# Mutating an antibody Fv against a TusA family sulfurtransferase

The target was a sulfurtransferase TusA family protein from a Nitrospirota bacterium, possibly a single domain of it.

Target sequence: MDDPNAHPPAATLDVLGRPCPYPIVLIKKEMEKLPAGATLKILCDSEITVEEVIPHYCEKKGYPFKAFRPKEEGQWEVYIEKK

Starting Fv: VH: QVQLVQSGAEVKKPGSSVKVSCKASGYTFADYYLHWVRQAPGQGLEWIGYIDPYQGKTEYNQKFKDKATITADESTNTAYMELSSLRSEDTAVYYCARLQRSSSYWGQGTLVTVSS VL: DIQMTQSPSTLSASVGDRVTITCSASSSVFILHWYQQKPGKAPKLLIYTADYLASGVPARFSGSGSGTEFTLTISSLQPDDFATYYCHQRGDSTNTFGQGTKVEVK

The predicted pose of the binder on its target:
Amino acid sequence: MDDPNAHPPAATLDVLGRPCPYPIVLIKKEMEKLPAGATLKILCDSEITVEEVIPHYCEKKGYPFKAFRPKEEGQWEVYIEKK
Amino acid sequence: QVQLVQSGAEVKKPGSSVKVSCKASGYTFADYYLHWVRQAPGQGLEWIGYIDPYQGKTEYNQKFKDKATITADESTNTAYMELSSLRSEDTAVYYCARLQRSSSYWGQGTLVTVSS
Amino acid sequence: DIQMTQSPSTLSASVGDRVTITCSASSSVFILHWYQQKPGKAPKLLIYTADYLASGVPARFSGSGSGTEFTLTISSLQPDDFATYYCHQRGDSTNTFGQGTKVEVK
């Protein structure tokens, strides 16, 4: 996924303020609802979730993903493409 | 190639302070948390804390929050850890590390010896 | 904080032995890594996320477990495997190493 803004996400999940492992539970539930080819946008401020948990989940599922840190914000925007 | 190069060994007296540096190269410094870990002679690893160089945000092991101060200078790609009110039990090798899911990069370690 | 207790603290073994090291957590752990450390050297990542081998790690190493109980296994110990092994848990506000398990020549 080279440009997260090239294809608008099918859904946005806000997990700001939620510590690991709570965000991944919500992410899995939301991903189950999406059709193949859809992209989920995630707003997250948990470094462990972004750097460890999401990559692990995506590797197991074969889902491409990209994490992005907007300037001047203490959070990540993560995009997961369902395959 | 990711490298973390630490400052040299220090010998300090009790009650003094020391500042250990960790210069990063081979990656974008602000993109990754940097951790500090210590190991007393013959002992295991103890996590001290981390810094997010992007924001300057820190977290500390409760044991070290009144002992250690972690900072970063993005302009020089260098993290620092200052230890205050040194005691003999602070004698240890101190490591900086970039820790990730499938990889870890460690500095060479800095021996801090506290003796009277 | 989460306490991580390794067992055994020291293990004497011979080349060719099957070696098993356990790591027990005081509460449920989601992210668990194993590190290998040799004297005078920094730790080296061995296994990540309980059961994935880090790059360049020989297939004789394996990890398993979830929740509060984790195991590192060396199927046939080699001379290069005499070292100290640490489990490491990561959380949003926690980072804890086990006390270590030294594997030494019998």

The site centered on a helical surface bearing Glu47, Ile48, Glu51, Glu52, His56 and Glu59. It was flanked by the Pro19–Pro21 loop, a loop containing Arg69 and Lys71, and the strand residue Trp76.

All structures and binding changes were computed, and none was checked by experiment. Binder residues carry H: or L: for the heavy or light chain, and unprefixed residues belong to the target. Numbering runs sequentially along each chain. Each mutant was made from and compared with the baseline, the best design up to that point.

## 1. L:I31R

L:Ile31, in CDR-L1, rested against Glu52. The prediction for L:I31R was a probable loss in affinity.

The mutant could not be placed reliably on the target. Arginine might have paired with the glutamate, but its long, charged side chain may not have fitted the space available.

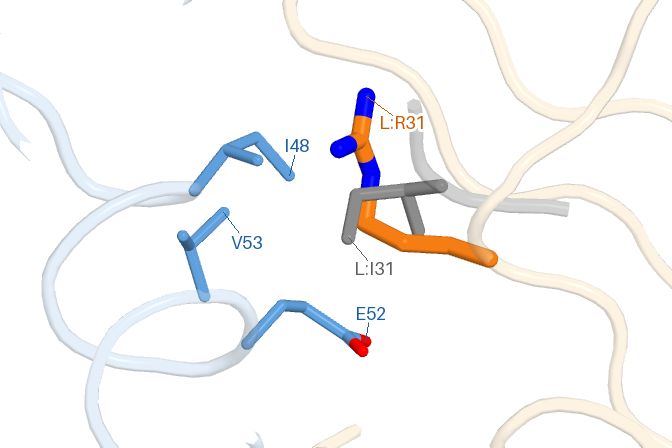
L:I31R near Ile48, Glu52 and Val53, with the old side chain gray, the new one orange and target residues blue. Only one of the repeated predictions is pictured each time, with dashes for its possible hydrogen bonds; a bond that most other predictions lack is treated as absent in the text.

## 2. H:Y33F/H:R101I

H:Tyr33, in CDR-H1, lay against Glu47 and Trp76. H:Arg101, in CDR-H3, touched Glu52 and Pro55, hydrogen-bonded to His56 and formed a salt bridge with Glu59. With both mutations, the binder was predicted to grip the target less well.

No dependable complex emerged. A hydroxyl and a positive charge had gone together, so their effects could not be separated.

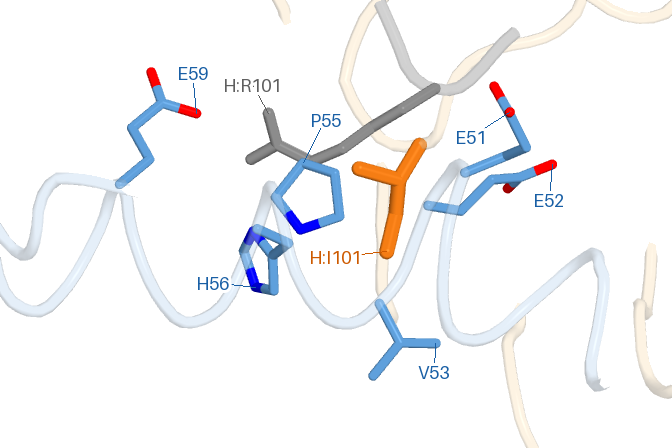
H:R101I with Glu52, Pro55, His56 and Glu59.

## 3. H:R101I

The same arginine, spanning the helix from Glu52 to Glu59, was now replaced alone. The variant showed reduced binding in the prediction.

Its placement was again uncertain. Isoleucine cannot form a salt bridge, which suggested that this acidic surface favored a long, positive side chain.

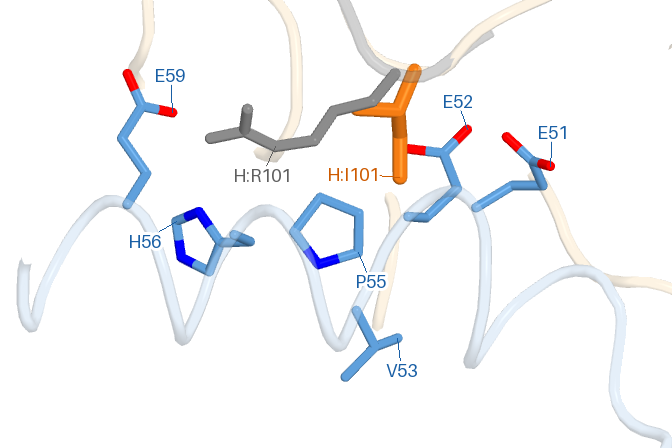
H:R101I laid onto the earlier design's pose, with Glu52, Pro55, His56 and Glu59.

## 4. H:Y33V

Valine replaced the tyrosine that touched Glu47 and Trp76. Affinity was expected to fall.

The model gave no trustworthy binding geometry. Valine was probably too short to cover the surface that the aromatic ring had reached.

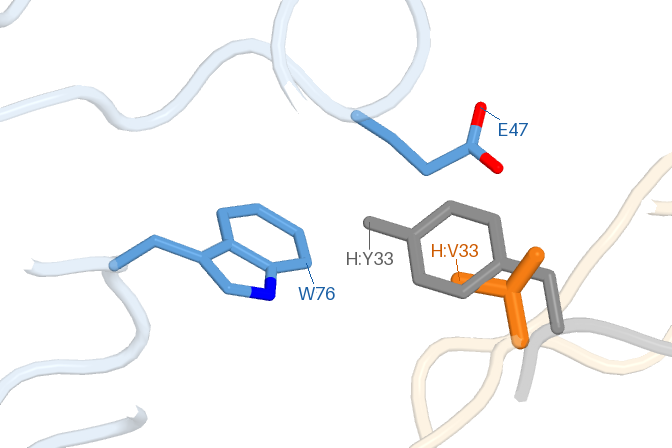
H:Y33V beside Glu47 and Trp76.

## 5. H:Q55K/H:S102G/L:I31V

H:Gln55, in CDR-H2, hydrogen-bonded to Arg69 and touched Gly74. H:Ser102 had no steady target contact, and L:Ile31 met Glu52. This mutant was modelled to engage the target more tightly and became the baseline.

L:Val31 touched Ile48 as well as Glu52. H:Lys55 stayed against Gly74 without the Arg69 bond, and H:Gly102 remained out of contact. Elsewhere, H:Tyr54 reached Gly74, the H:Arg101 backbone bonded to Glu52, and L:Asp92 settled against Ser46. A compact side chain at L:31 may have allowed closer seating, but no mutation could be credited individually.

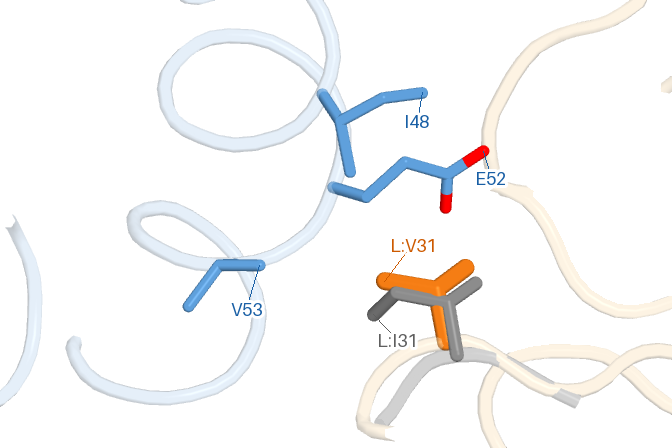
L:I31V with Ile48, Glu52 and Val53.

## 6. H:Y54F/L:R90I

H:Tyr54 lay along Arg69, Lys71 and Gly74 and hydrogen-bonded to the backbone of Pro70, Lys71 and Glu72. L:Arg90, in CDR-L3, formed salt bridges with Glu47 and Glu52 and touched Ile48. The computed result was a large loss in affinity.

No reliable arrangement was found. Stripping the charge from between two glutamates was a plausible cause, though the tyrosine hydroxyl had been removed too.

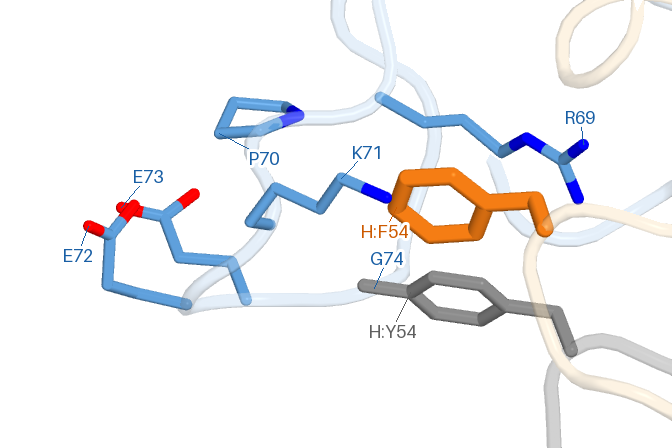
H:Y54F along the target loop from Arg69 to Gly74.

## 7. H:D52T/H:Y54E/L:D92G

H:Asp52 formed a salt bridge with Arg69, and H:Tyr54 lined the same loop. L:Asp92 hydrogen-bonded to Ser46 and the backbone of Cys20 and Glu47, and touched Ile48. The binder was predicted to hold the target far more weakly.

The complex was poorly defined. Polar anchors on both flanks of the site had changed at once, leaving their separate costs unknown.

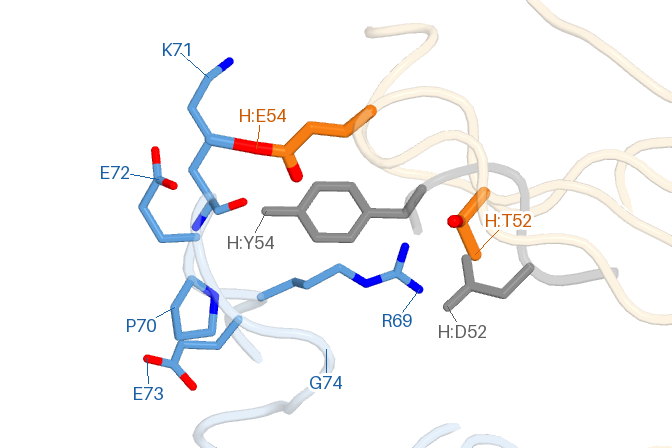
H:Y54E and H:D52T near Arg69, Pro70 and Lys71.

## 8. L:G91V

L:Gly91, between L:Arg90 and L:Asp92, only grazed Ile48. The valine variant showed sharply reduced predicted binding.

It could not be positioned with confidence. A branched side chain may have crowded Ile48 or disrupted a backbone shape that depended on glycine, displacing both charged neighbors.

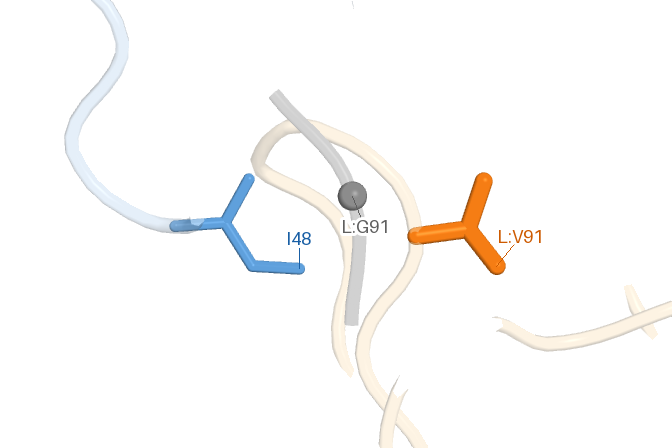
L:G91V next to Ile48.

## 9. H:R101K

In this baseline, H:Arg101 touched Pro55, bonded to Glu52 through its backbone and paired with Glu59. With lysine, affinity was expected to hold about steady, and the baseline was kept.

H:Lys101 formed a salt bridge with Glu51 instead, while L:Asp92 lost touch with Ile48. Set beside the isoleucine result, this suggested that positive charge mattered more than which glutamate received it.

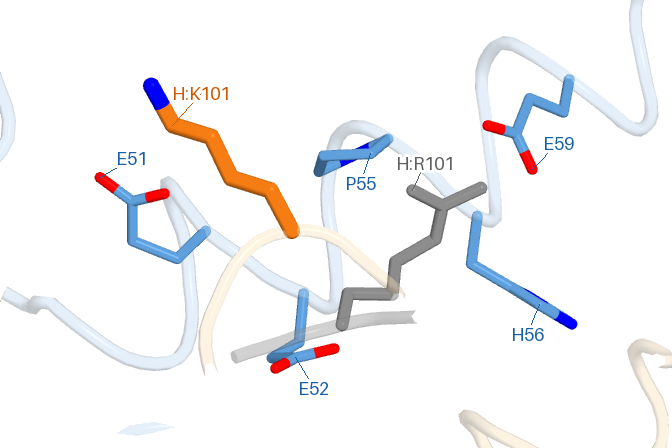
H:R101K among Glu51, Glu52 and Glu59.

## 10. H:D52P/L:Y52G

H:Asp52 paired with Arg69, and L:Tyr52, in CDR-L2, leaned on His56. The double mutant was modelled to engage less tightly than the baseline.

Its binding mode was unresolved. The lost salt bridge, proline's backbone constraint or the missing aromatic ring could each have contributed.

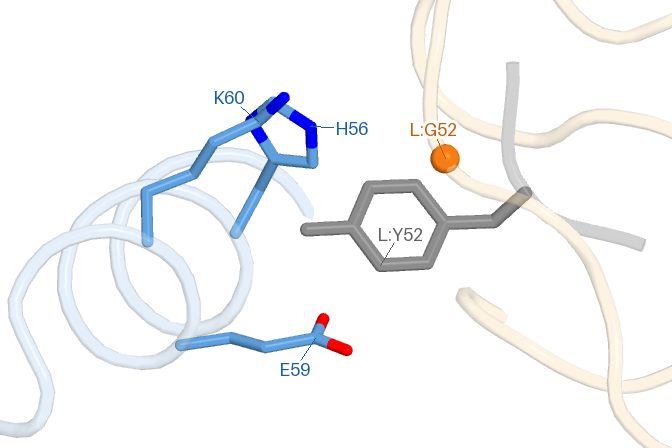
L:Y52G near His56, Glu59 and Lys60.

## 11. L:F30H

L:Phe30, in CDR-L1, sat against Cys20 and Pro21. The prediction for L:F30H was a probable gain in affinity, and it became the baseline.

Histidine touched the same residues, so the contacts did not explain the gain. A smaller, more polar ring may simply have suited this loop better.

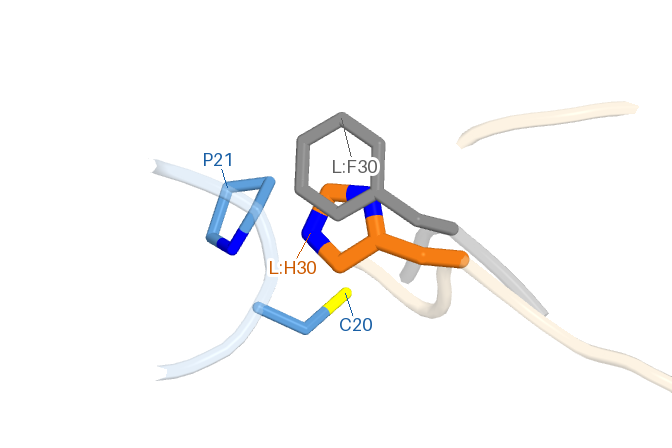
L:F30H against Cys20 and Pro21.

## 12. H:Y54E/L:G91Y

H:Tyr54 covered Arg69, Lys71 and Gly74 and bonded to the loop's backbone, while L:Gly91 brushed Ile48. This binder's computed grip was much weaker.

No convincing complex formed in the model. Tyrosine at L:91 may have caused the same trouble as valine, but the glutamate's contribution could not be separated out.

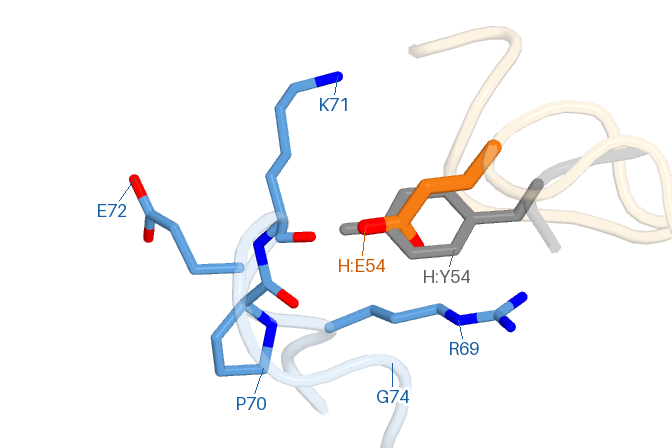
H:Y54E near Arg69, Lys71 and Gly74.

## 13. H:Q100L/L:R90D

H:Gln100, in CDR-H3, made only glancing contact with Glu52, whereas L:Arg90 bridged Glu47 and Glu52. The variant showed greatly reduced binding in the calculation.

Its orientation on the target was uncertain. Aspartate would be expected to repel both glutamates, making the charge reversal the likelier cause, although it was not tested alone.

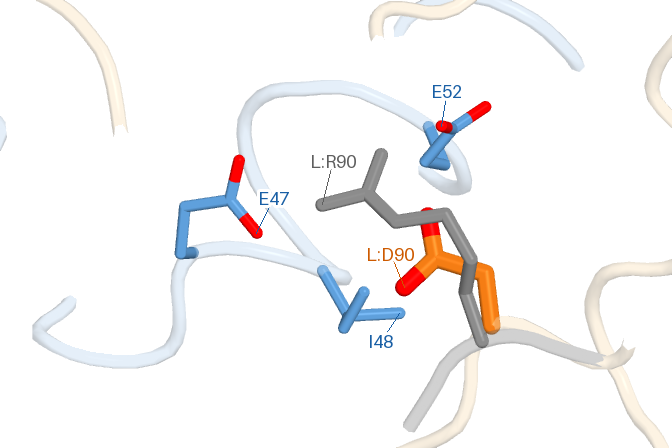
L:R90D laid onto the earlier design's pose, with Glu47, Ile48 and Glu52.

## 14. H:Y54E/H:R101Y/L:H30F

H:Tyr54 lined the Arg69 loop, H:Arg101 paired with Glu59, and L:His30 touched Cys20 and Pro21. Affinity was expected to fall steeply.

The model settled on no dependable placement. Removing the H:101 charge and restoring L:Phe30 both went against earlier single-mutation results, so the loss could not be pinned on H:Glu54.

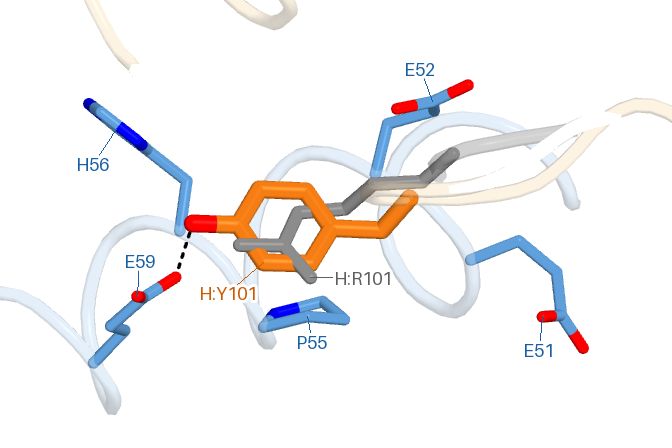
H:R101Y with Glu51, Glu52, His56 and Glu59.

## 15. L:H30L/L:D92Q

L:His30 rested on Cys20 and Pro21. L:Asp92 bonded to Ser46 and the backbone of Cys20 and Glu47, and touched Ile48. The mutant was predicted to engage far less tightly than the baseline.

L:Leu30 touched Cys20 and Ile48 but left Pro21, and L:Gln92 kept only the Cys20 backbone bond. H:Tyr33 also lost Trp76, H:Tyr54 its Pro70 bond, and L:Arg90 its Ile48 contact. The longer, neutral glutamine probably could not reproduce the aspartate's network, and the pair seemed to unsettle the wider interface.

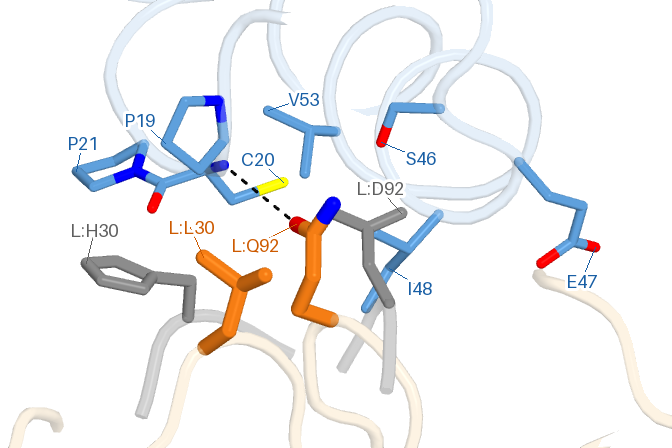
L:D92Q and L:H30L near Cys20, Pro21, Ser46 and Ile48.

## 16. H:Y54L/L:S93Y

H:Tyr54 touched Arg69, Lys71 and Gly74 and bonded to the Pro70 and Lys71 backbone. L:Ser93, in CDR-L3, had no steady contact. The computed outcome was a probable gain in affinity, and both mutations entered the baseline.

H:Leu54 kept only Arg69, and L:Tyr93 just reached Pro19. These sparse contacts did not account for the gain, but they indicated that the H:Tyr54 hydrogen bonds were dispensable in this combination.

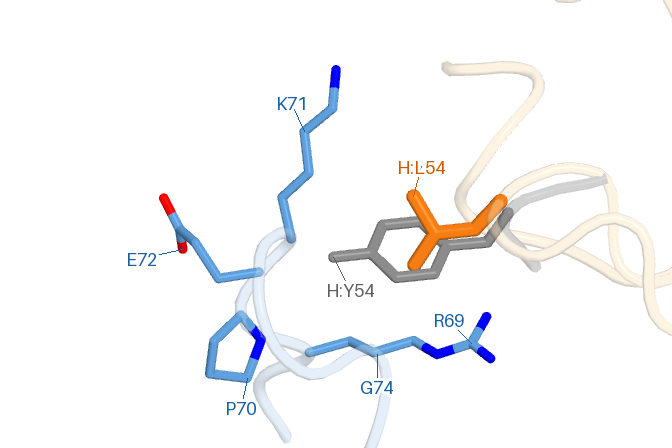
H:Y54L beside Arg69, Lys71 and Gly74.

## 17. H:Y32S/H:D52S

H:Tyr32, in CDR-H1, skimmed Glu51, and H:Asp52 held its salt bridge with Arg69. With both serines, the modelled grip was weaker.

H:Ser32 made no steady contact, and H:Ser52 offered Arg69 a neutral hydrogen bond. H:Lys55 gained Glu73 and H:Arg101 gained a salt bridge and hydrogen bond with Glu52, while L:Asp92 lost Ile48. The gains perhaps failed to repay the lost Arg69 charge pair, though removing the tyrosine may also have mattered.

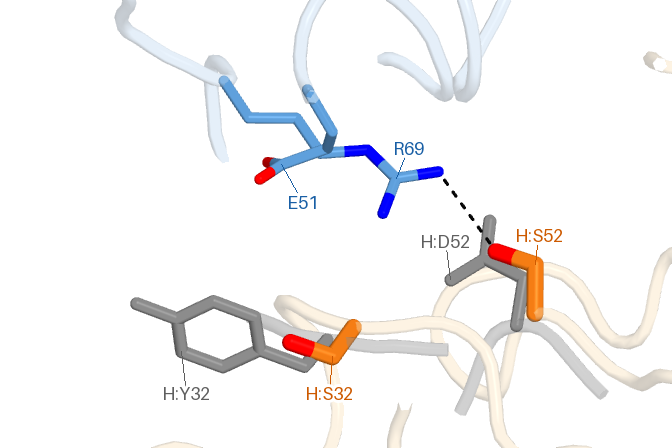
H:D52S and H:Y32S with Arg69 and Glu51.

## 18. H:F29I/H:S103R

Neither H:Phe29, in CDR-H1, nor H:Ser103, in CDR-H3, touched the target steadily. The variant showed improved predicted binding and became the baseline.

The new residues also stayed out of contact. However, H:Asp31 gained a salt bridge with Lys71, and H:Arg101 gained backbone-mediated hydrogen bonds with Glu51 and Glu52, while L:Asp92 lost Ile48. The effect was presumably indirect, through loop shape or added positive charge near an acidic surface.

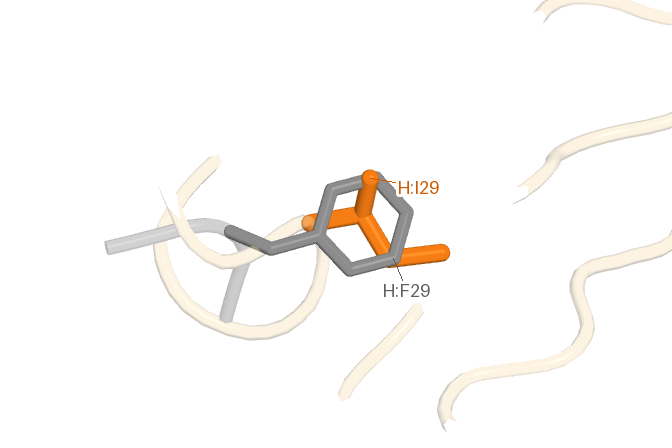
H:F29I, with no target residue close enough to be drawn.

## The best design and what the target favored

Mutant 18 was the best overall, predicted to bind far better than the start and with a confidently modelled interface. It carried H:F29I/H:Y54L/H:Q55K/H:S102G/H:S103R and L:F30H/L:I31V/L:S93Y.

Final Fv: VH: QVQLVQSGAEVKKPGSSVKVSCKASGYTIADYYLHWVRQAPGQGLEWIGYIDPLKGKTEYNQKFKDKATITADESTNTAYMELSSLRSEDTAVYYCARLQRGRSYWGQGTLVTVSS VL: DIQMTQSPSTLSASVGDRVTITCSASSSVHVLHWYQQKPGKAPKLLIYTADYLASGVPARFSGSGSGTEFTLTISSLQPDDFATYYCHQRGDYTNTFGQGTKVEVK

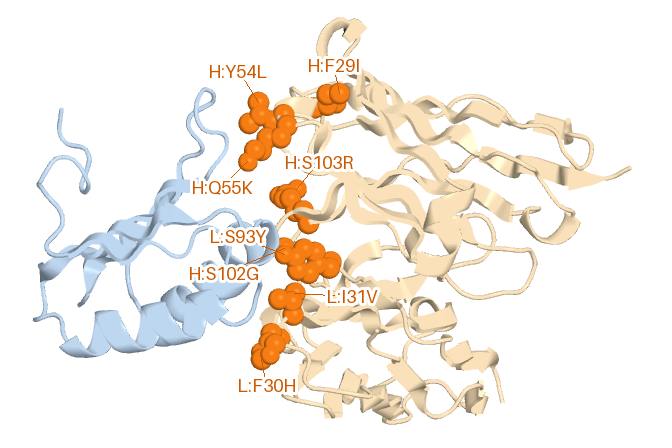
The final complex, with the target pale blue, the binder pale orange and side chains that differ from the start shown as orange spheres.

The predictions favored positive charges aimed at the acidic helical surface: arginine or lysine at H:101, and L:Arg90 between Glu47 and Glu52. On the flanks they favored aspartates, with H:Asp52 facing Arg69, H:Asp31 facing Lys71, and L:Asp92 bonding to Ser46 and the Cys20 backbone. Support for L:90, H:52 and L:92 came only from combined mutations, and H:31 was never varied.

Around these charges, the models favored H:Tyr33 against Glu47 and Trp76, histidine over phenylalanine at L:30, a compact hydrophobic residue at L:31 and glycine at L:91. L:Tyr52 and L:Asp51 engaged His56 and Lys60 in the final model, and H:54 accommodated leucine.

The predictions argued against removing the charged anchors, shrinking H:Tyr33 to valine, adding bulk at L:91, or placing arginine at L:31 merely because a glutamate lay nearby.